Scientist: The target is 30S ribosomal protein S30 from Cytophagales, possibly just one domain of it.

Target sequence: MQHSVDNIKMDIQTVGFSESPAIIAQVESELRRVMRFRQDIVAADVYLHEEGSNPENNKTVRWRLGIPGKDLFAEGSGPSWSSSLRDASEKLKRQFVD

Starting minibinder: MTLEEILKEIKNEILDLYEEYVDLYSVNSPAEKELLKEFAKAYDRVVDATSVEEAKRILKEFIEALERIKEKEQ

The predicted pose of the binder on its target:
Amino acid sequence: MQHSVDNIKMDIQTVGFSESPAIIAQVESELRRVMRFRQDIVAADVYLHEEGSNPENNKTVRWRLGIPGKDLFAEGSGPSWSSSLRDASEKLKRQFVD
Amino acid sequence: MTLEEILKEIKNEILDLYEEYVDLYSVNSPAEKELLKEFAKAYDRVVDATSVEEAKRILKEFIEALERIKEKEQ
């Protein structure tokens, strides 16, 4: 599903669970946090996948951030969408030093 | 200001409060988990609200929940 965050188009795909307004808002909130550190982001794709029998690690978040000249990718996982989103965004932030 | 605009502002206030309060707690702590539950409840209800009075009640209940979680952190 396509969304808009501060004039950036974001595509959110969910697998294995029913999305809700609150989850979408959390994804948008996390993108805004990342954008504070990288202001040349032009597009974002996020993939939320819930699968597996381990409740402590069955929620996977994958990001692709489009910036001029390249894409940045990161994956995070955990027991909640909040923790998985934070795990993934921390890995994205580590790439900003390049 | 239209009904739609007022409801949007209240919805945005709930999100702003969530963003402010989530930074007070460690990731996956009991307080953070309770905050996420209360935020999801408030946010999902407010998107379905049909009046300003209903939306303001949802916001007030969320603020009260935020204070209870903060008091219980210890």

Colleague: All structures and binding outcomes here are computed predictions, not assay measurements.

Scientist: The binder's Tyr18, in its first helix, packs against the target's Gln26 and hydrogen-bonds to it. Is binding lower or higher after Y18F?

Colleague: Higher, as predicted, so this becomes the working design. Phe18 keeps the packing without the hydrogen bond, suggesting that the hydroxyl is dispensable. Elsewhere, binder Asn28 gains a hydrogen bond to target Glu56, and binder Leu36 eases off target Ser82. These shifts don't clearly explain the gain.

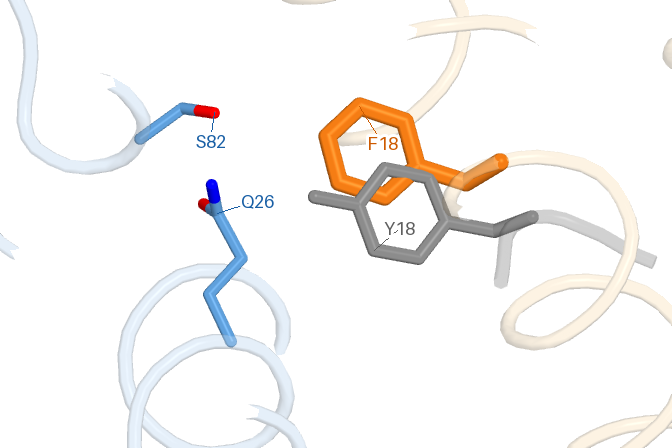
Y18F near target Gln26 and Ser82, with the old side chain gray, the new one orange and target residues blue. These views use one predicted model apiece and draw its polar contacts as dashes; the discussion ignores those that don't recur across predictions.

Scientist: Ala40, in the binder's second helix, only grazes target Ala22. Would I regret ordering A40Q?

Colleague: Probably; predicted binding gets far worse, and the mutant has no reliable bound arrangement. That leaves the cause unclear, and I wouldn't conclude that glutamine can never fit here.

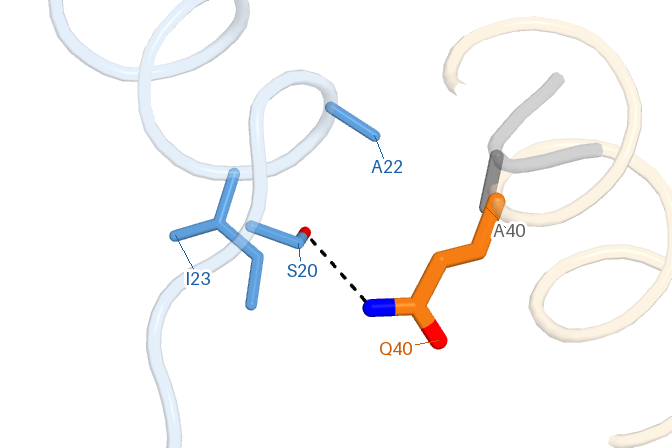
A40Q beside target Ser20, Ala22 and Ile23.

Scientist: On that same helix, Asp44 rests against target Pro21 and hydrogen-bonds to the backbone of Ala22. Does D44M make the binder stick better?

Colleague: No, modelled binding falls sharply, with no trustworthy placement. Methionine is a poor hydrogen-bonding partner, so it probably cannot hold that backbone.

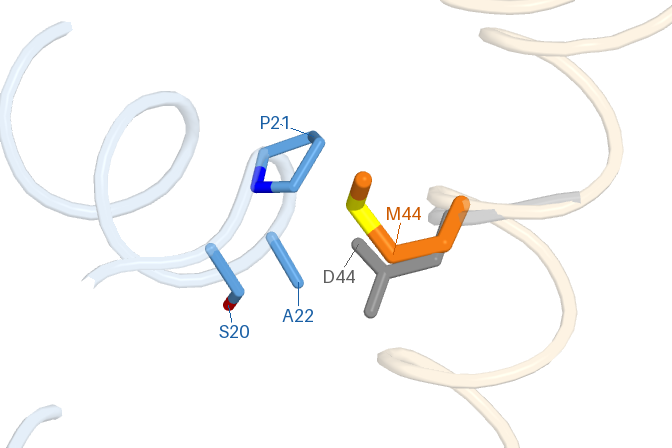
D44M overlaid on the earlier design's pose, near target Ser20, Pro21 and Ala22.

Scientist: The binder's loop residue Val27 packs against target Pro79 and Ser83, while its Ala40 skims target Ala22. Which way does V27L+A40E move binding?

Colleague: Far down in the prediction, and the complex becomes uncertain. Leucine might crowd the loop, or glutamate might bring a charge with no partner, but this mutant can't separate the two.

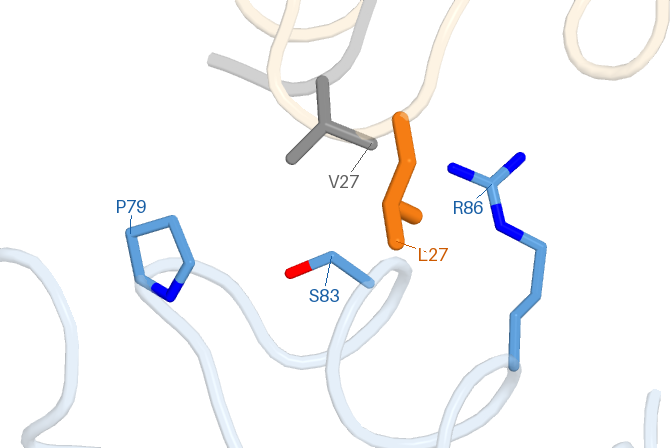
V27L with target Pro79, Ser83 and Arg86.

Scientist: Back to binder Asp44, against target Pro21 and the Ala22 backbone. Is D44W an order I'd regret?

Colleague: Probably; binding is expected to be much weaker, with no dependable fit. Tryptophan offers plenty of surface, but its bulky ring likely cannot reproduce aspartate's close polar contact.

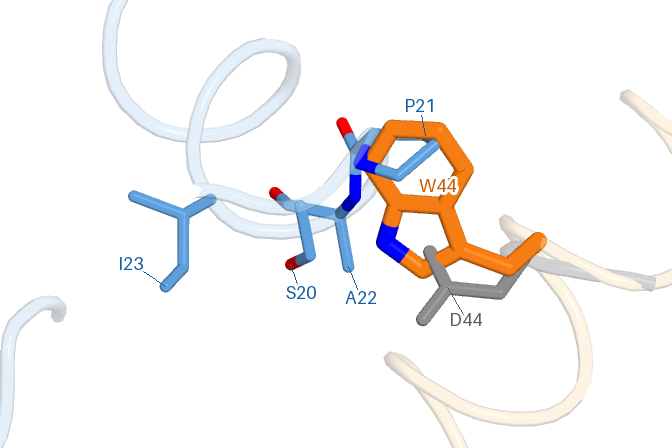
D44W overlaid on the earlier design's pose, near target Ser20, Pro21, Ala22 and Ile23.

Scientist: Does D44A, which trims away the group bonding to the target's Ala22 backbone, help the binder stick?

Colleague: No, predicted binding is far worse, and the placement is again unreliable. Alanine can hardly be too big, so the missing hydrogen bond is the likelier common cause. Target Ala22 lies near the start of a helix, where backbone NH groups typically need an outside acceptor.

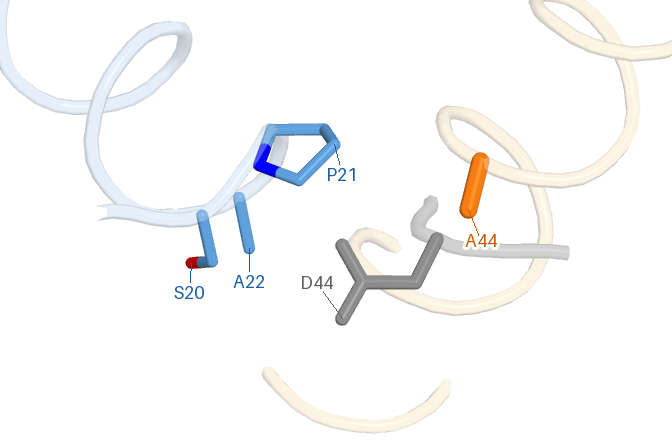
D44A beside target Ser20, Pro21 and Ala22.

Scientist: Leu15, in the binder's first helix, leans on target Ser29. Is binding lower or higher with L15M?

Colleague: Neither; it is computed to be essentially the same, so we keep leucine. Met15 packs against target Ala25 instead, apparently trading one modest contact for another along the same helix.

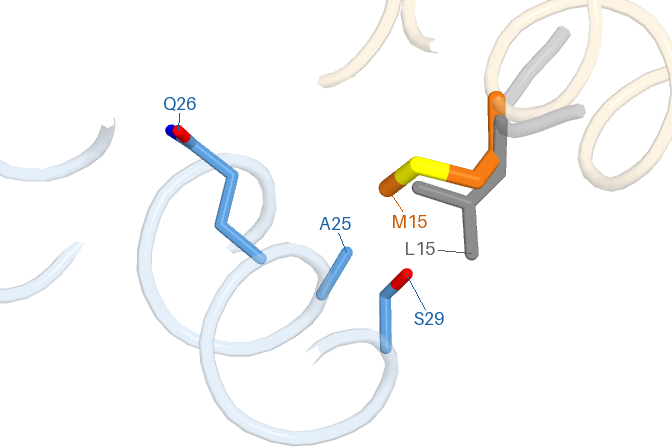
L15M with target Ala25, Gln26 and Ser29.

Scientist: Binder Phe18 lies against target Gln26, and binder Asp44 holds target Pro21 and the Ala22 backbone. Would I be sorry to order F18Q+D44E?

Colleague: Probably; modelled binding drops steeply, and no convincing complex emerges. Glutamate keeps the charge but may be too long for the backbone bond, while glutamine gives up the aromatic packing. Either could be responsible.

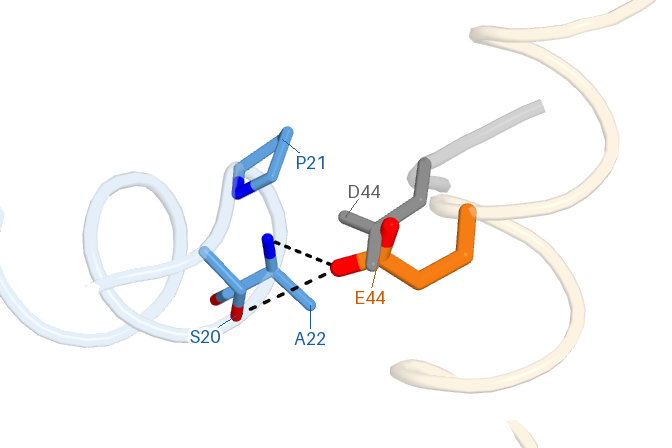
D44E near target Ser20, Pro21 and Ala22.

Scientist: Glu19, in the binder's first helix, hydrogen-bonds to target Ser29. Phe39, in its second, packs against target Ala22 and Gln26. Does E19F+F39L improve the grip?

Colleague: No, the prediction is far worse, with no settled binding position. The pair removes a hydrogen-bonding group and shrinks a packing surface, and I can't apportion the loss.

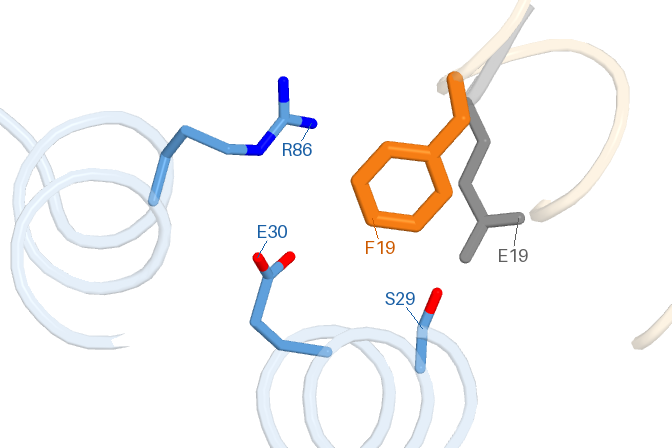
E19F overlaid on the earlier design's pose, near target Ser29, Glu30 and Arg86.

Scientist: Leu36, in the binder's second helix, makes only glancing contact with target Gln26, Ser80 and Ser82. Does binding fall or rise after L36E?

Colleague: It is predicted to rise, and L36E joins the working design. Glu36 packs against target Ser80 and Trp81, and hydrogen-bonds to the Trp81 and Ser82 backbone and the Ser82 side chain. Those two residues begin another target helix, so the carboxylate probably caps its exposed NH groups, which leucine cannot do. Binder Glu32 also gains a salt bridge to target Arg86, while binder Asn28 loses its bond to target Glu56.

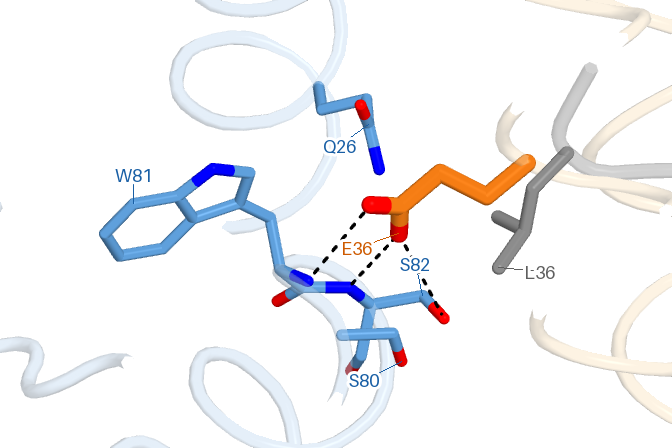
L36E with target Gln26, Ser80, Trp81 and Ser82.

Scientist: So binder Glu36 engages target Ser80, Trp81 and Ser82, and binder Glu19 bonds to target Ser29. Would I regret E19N+E36Y?

Colleague: Probably; expected binding is much poorer, and the binder's position is uncertain. Tyrosine is unlikely to reproduce the helix cap, and the shorter asparagine may not reach target Ser29. Neither replacement can be singled out.

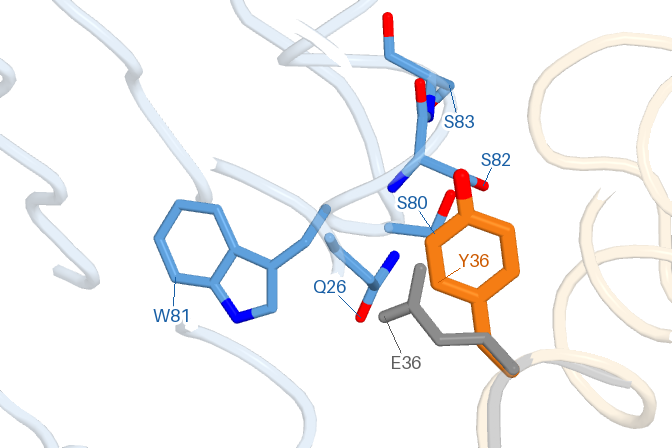
E36Y overlaid on the earlier design's pose, near target Gln26, Ser80, Trp81, Ser82 and Ser83.

Scientist: Asp23, in the binder's first helix, forms a salt bridge with target Arg86. Does D23W make it stick better?

Colleague: No, predicted binding is worse. Trp23 does pack against that arginine, but the ring's contact apparently doesn't repay the lost pairing of opposite charges.

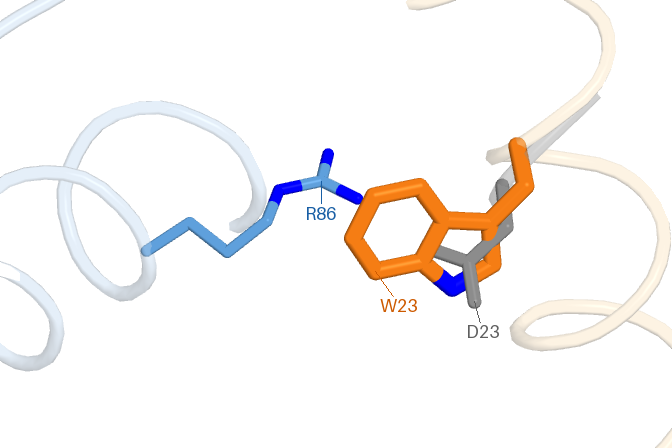
D23W beside target Arg86.

Scientist: Take binder Glu36 alone, nestled by target Ser80 and bonded to Trp81 and Ser82. Is binding lower or higher after E36K?

Colleague: Far lower in the model, with no credible docked arrangement. Lysine cannot accept hydrogen bonds from the backbone, and its positive charge is likely unwelcome at the start of a helix.

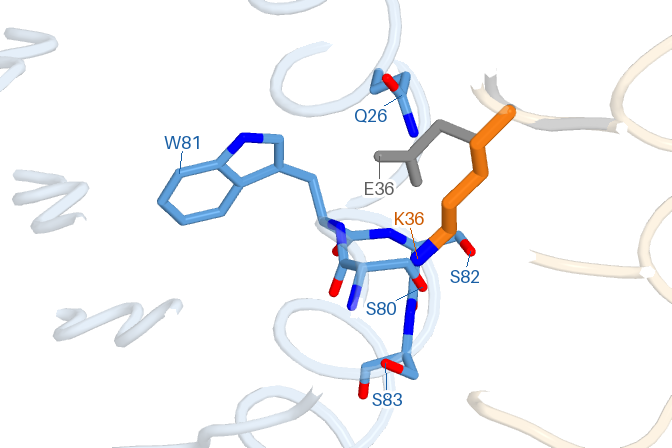
E36K overlaid on the earlier design's pose, near target Gln26, Ser80, Trp81, Ser82 and Ser83.

Scientist: In the binder's second helix, Lys33 just brushes target Pro79, and Ala40 does the same to target Ala22. Is K33Y+A40Q something I'd regret ordering?

Colleague: No, it improves predicted binding, and both replacements enter the working design. Gln40 packs against target Ala22 and hydrogen-bonds to Gln26, while Tyr33 lightly touches target Pro79 and Ser80. Binder Asp44 adds a hydrogen bond to target Ser20.

A40Q alone fared very badly before, so context matters. Perhaps the binder's Glu36 or Tyr33 settles the helix where glutamine can find its partner, but neither new replacement can take sole credit.

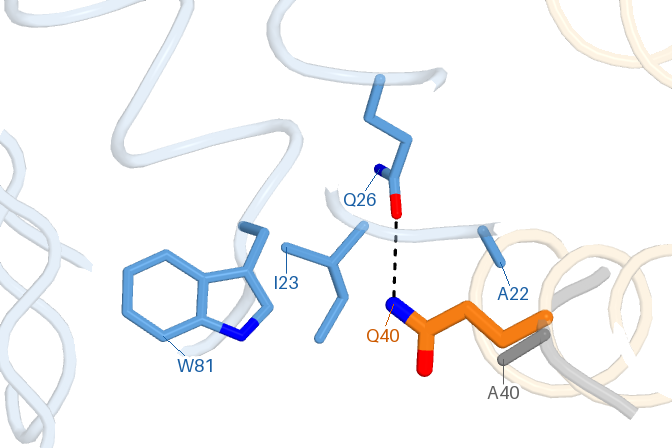
A40Q with target Ala22, Ile23, Gln26 and Trp81.

Scientist: Binder Phe39 spans target Ala22 and Gln26. Does F39L on its own tighten binding?

Colleague: No, modelled binding weakens, so phenylalanine stays. Leu39 retains target Gln26 but loses Ala22, and binder Phe18 also comes away from Gln26. The larger ring seems to cover both residues and support the neighbouring packing.

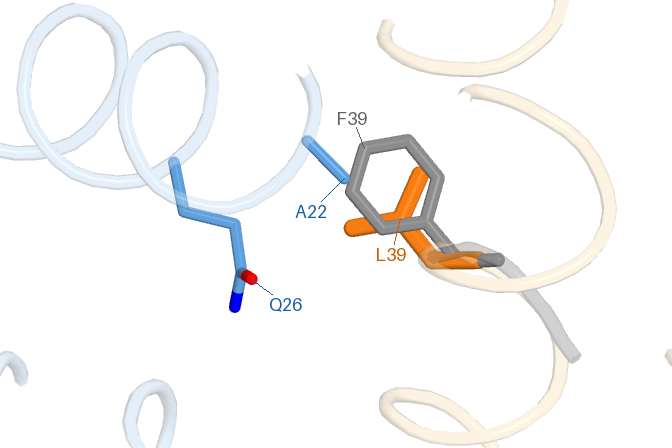
F39L beside target Ala22 and Gln26.

Scientist: Binder Asp44 now hydrogen-bonds to target Ser20 and the Ala22 backbone. Is binding lower or higher after D44N?

Colleague: Higher, by prediction, and we carry it forward. Asn44 keeps the backbone bond, though it loses the one to target Ser20. Unlike the other replacements here, asparagine preserves both aspartate's length and an accepting oxygen, which suggests that geometry matters more than charge. The contacts don't explain why it comes out ahead.

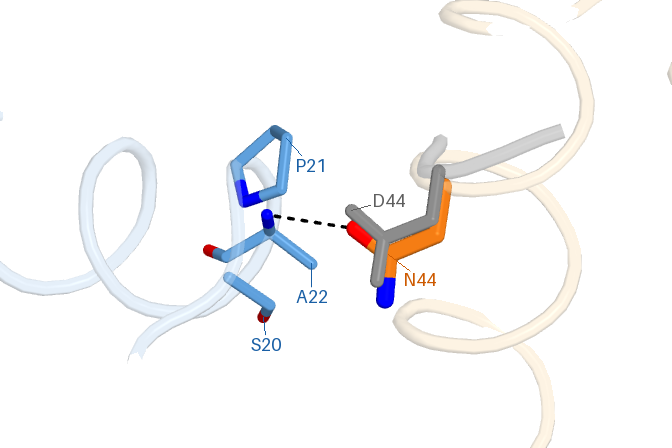
D44N with target Ser20, Pro21 and Ala22.

Scientist: Which design is best overall?

Colleague: The one carrying Y18F+K33Y+L36E+A40Q+D44N. It is predicted to bind far better than the starting binder, with a confidently modelled interface.

Its sequence: MTLEEILKEIKNEILDLFEEYVDLYSVNSPAEYELEKEFQKAYNRVVDATSVEEAKRILKEFIEALERIKEKEQ

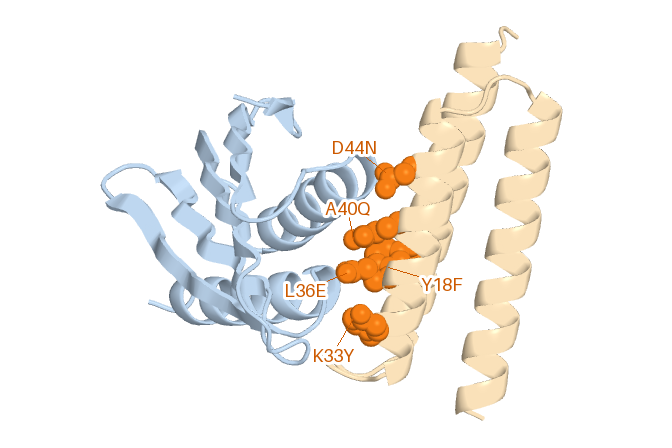
The whole final complex, with the target pale blue, the binder pale orange and side chains that differ from the start as orange spheres.

Scientist: What does this target want from a binder?

Colleague: The predictions favor hydrogen-bond acceptors at the starts of two target helices: glutamate at binder position 36 for the Trp81 and Ser82 backbone, and asparagine, or else aspartate, at 44 for the Ala22 backbone.

They also favor phenylalanine at binder positions 18 and 39, against target Gln26, and aspartate at 23, near target Arg33 and Arg86. Tyr33 and Gln40 are favored as a pair in a binder that already has Glu36, while position 15 accepts leucine or methionine. In the final model, binder Tyr43 and Val47 cover target Pro21, binder Glu19 reaches target Ser29 and Arg32, and binder Glu32 pairs with target Arg86, though no mutant isolates their contributions.

The predictions argue against lysine at binder position 36, nonpolar or bulky side chains at 44, tryptophan at 23 and shrinking 39 to leucine. Wherever a binder side chain bonds to the target's backbone, they favor preserving its reach and its accepting oxygen.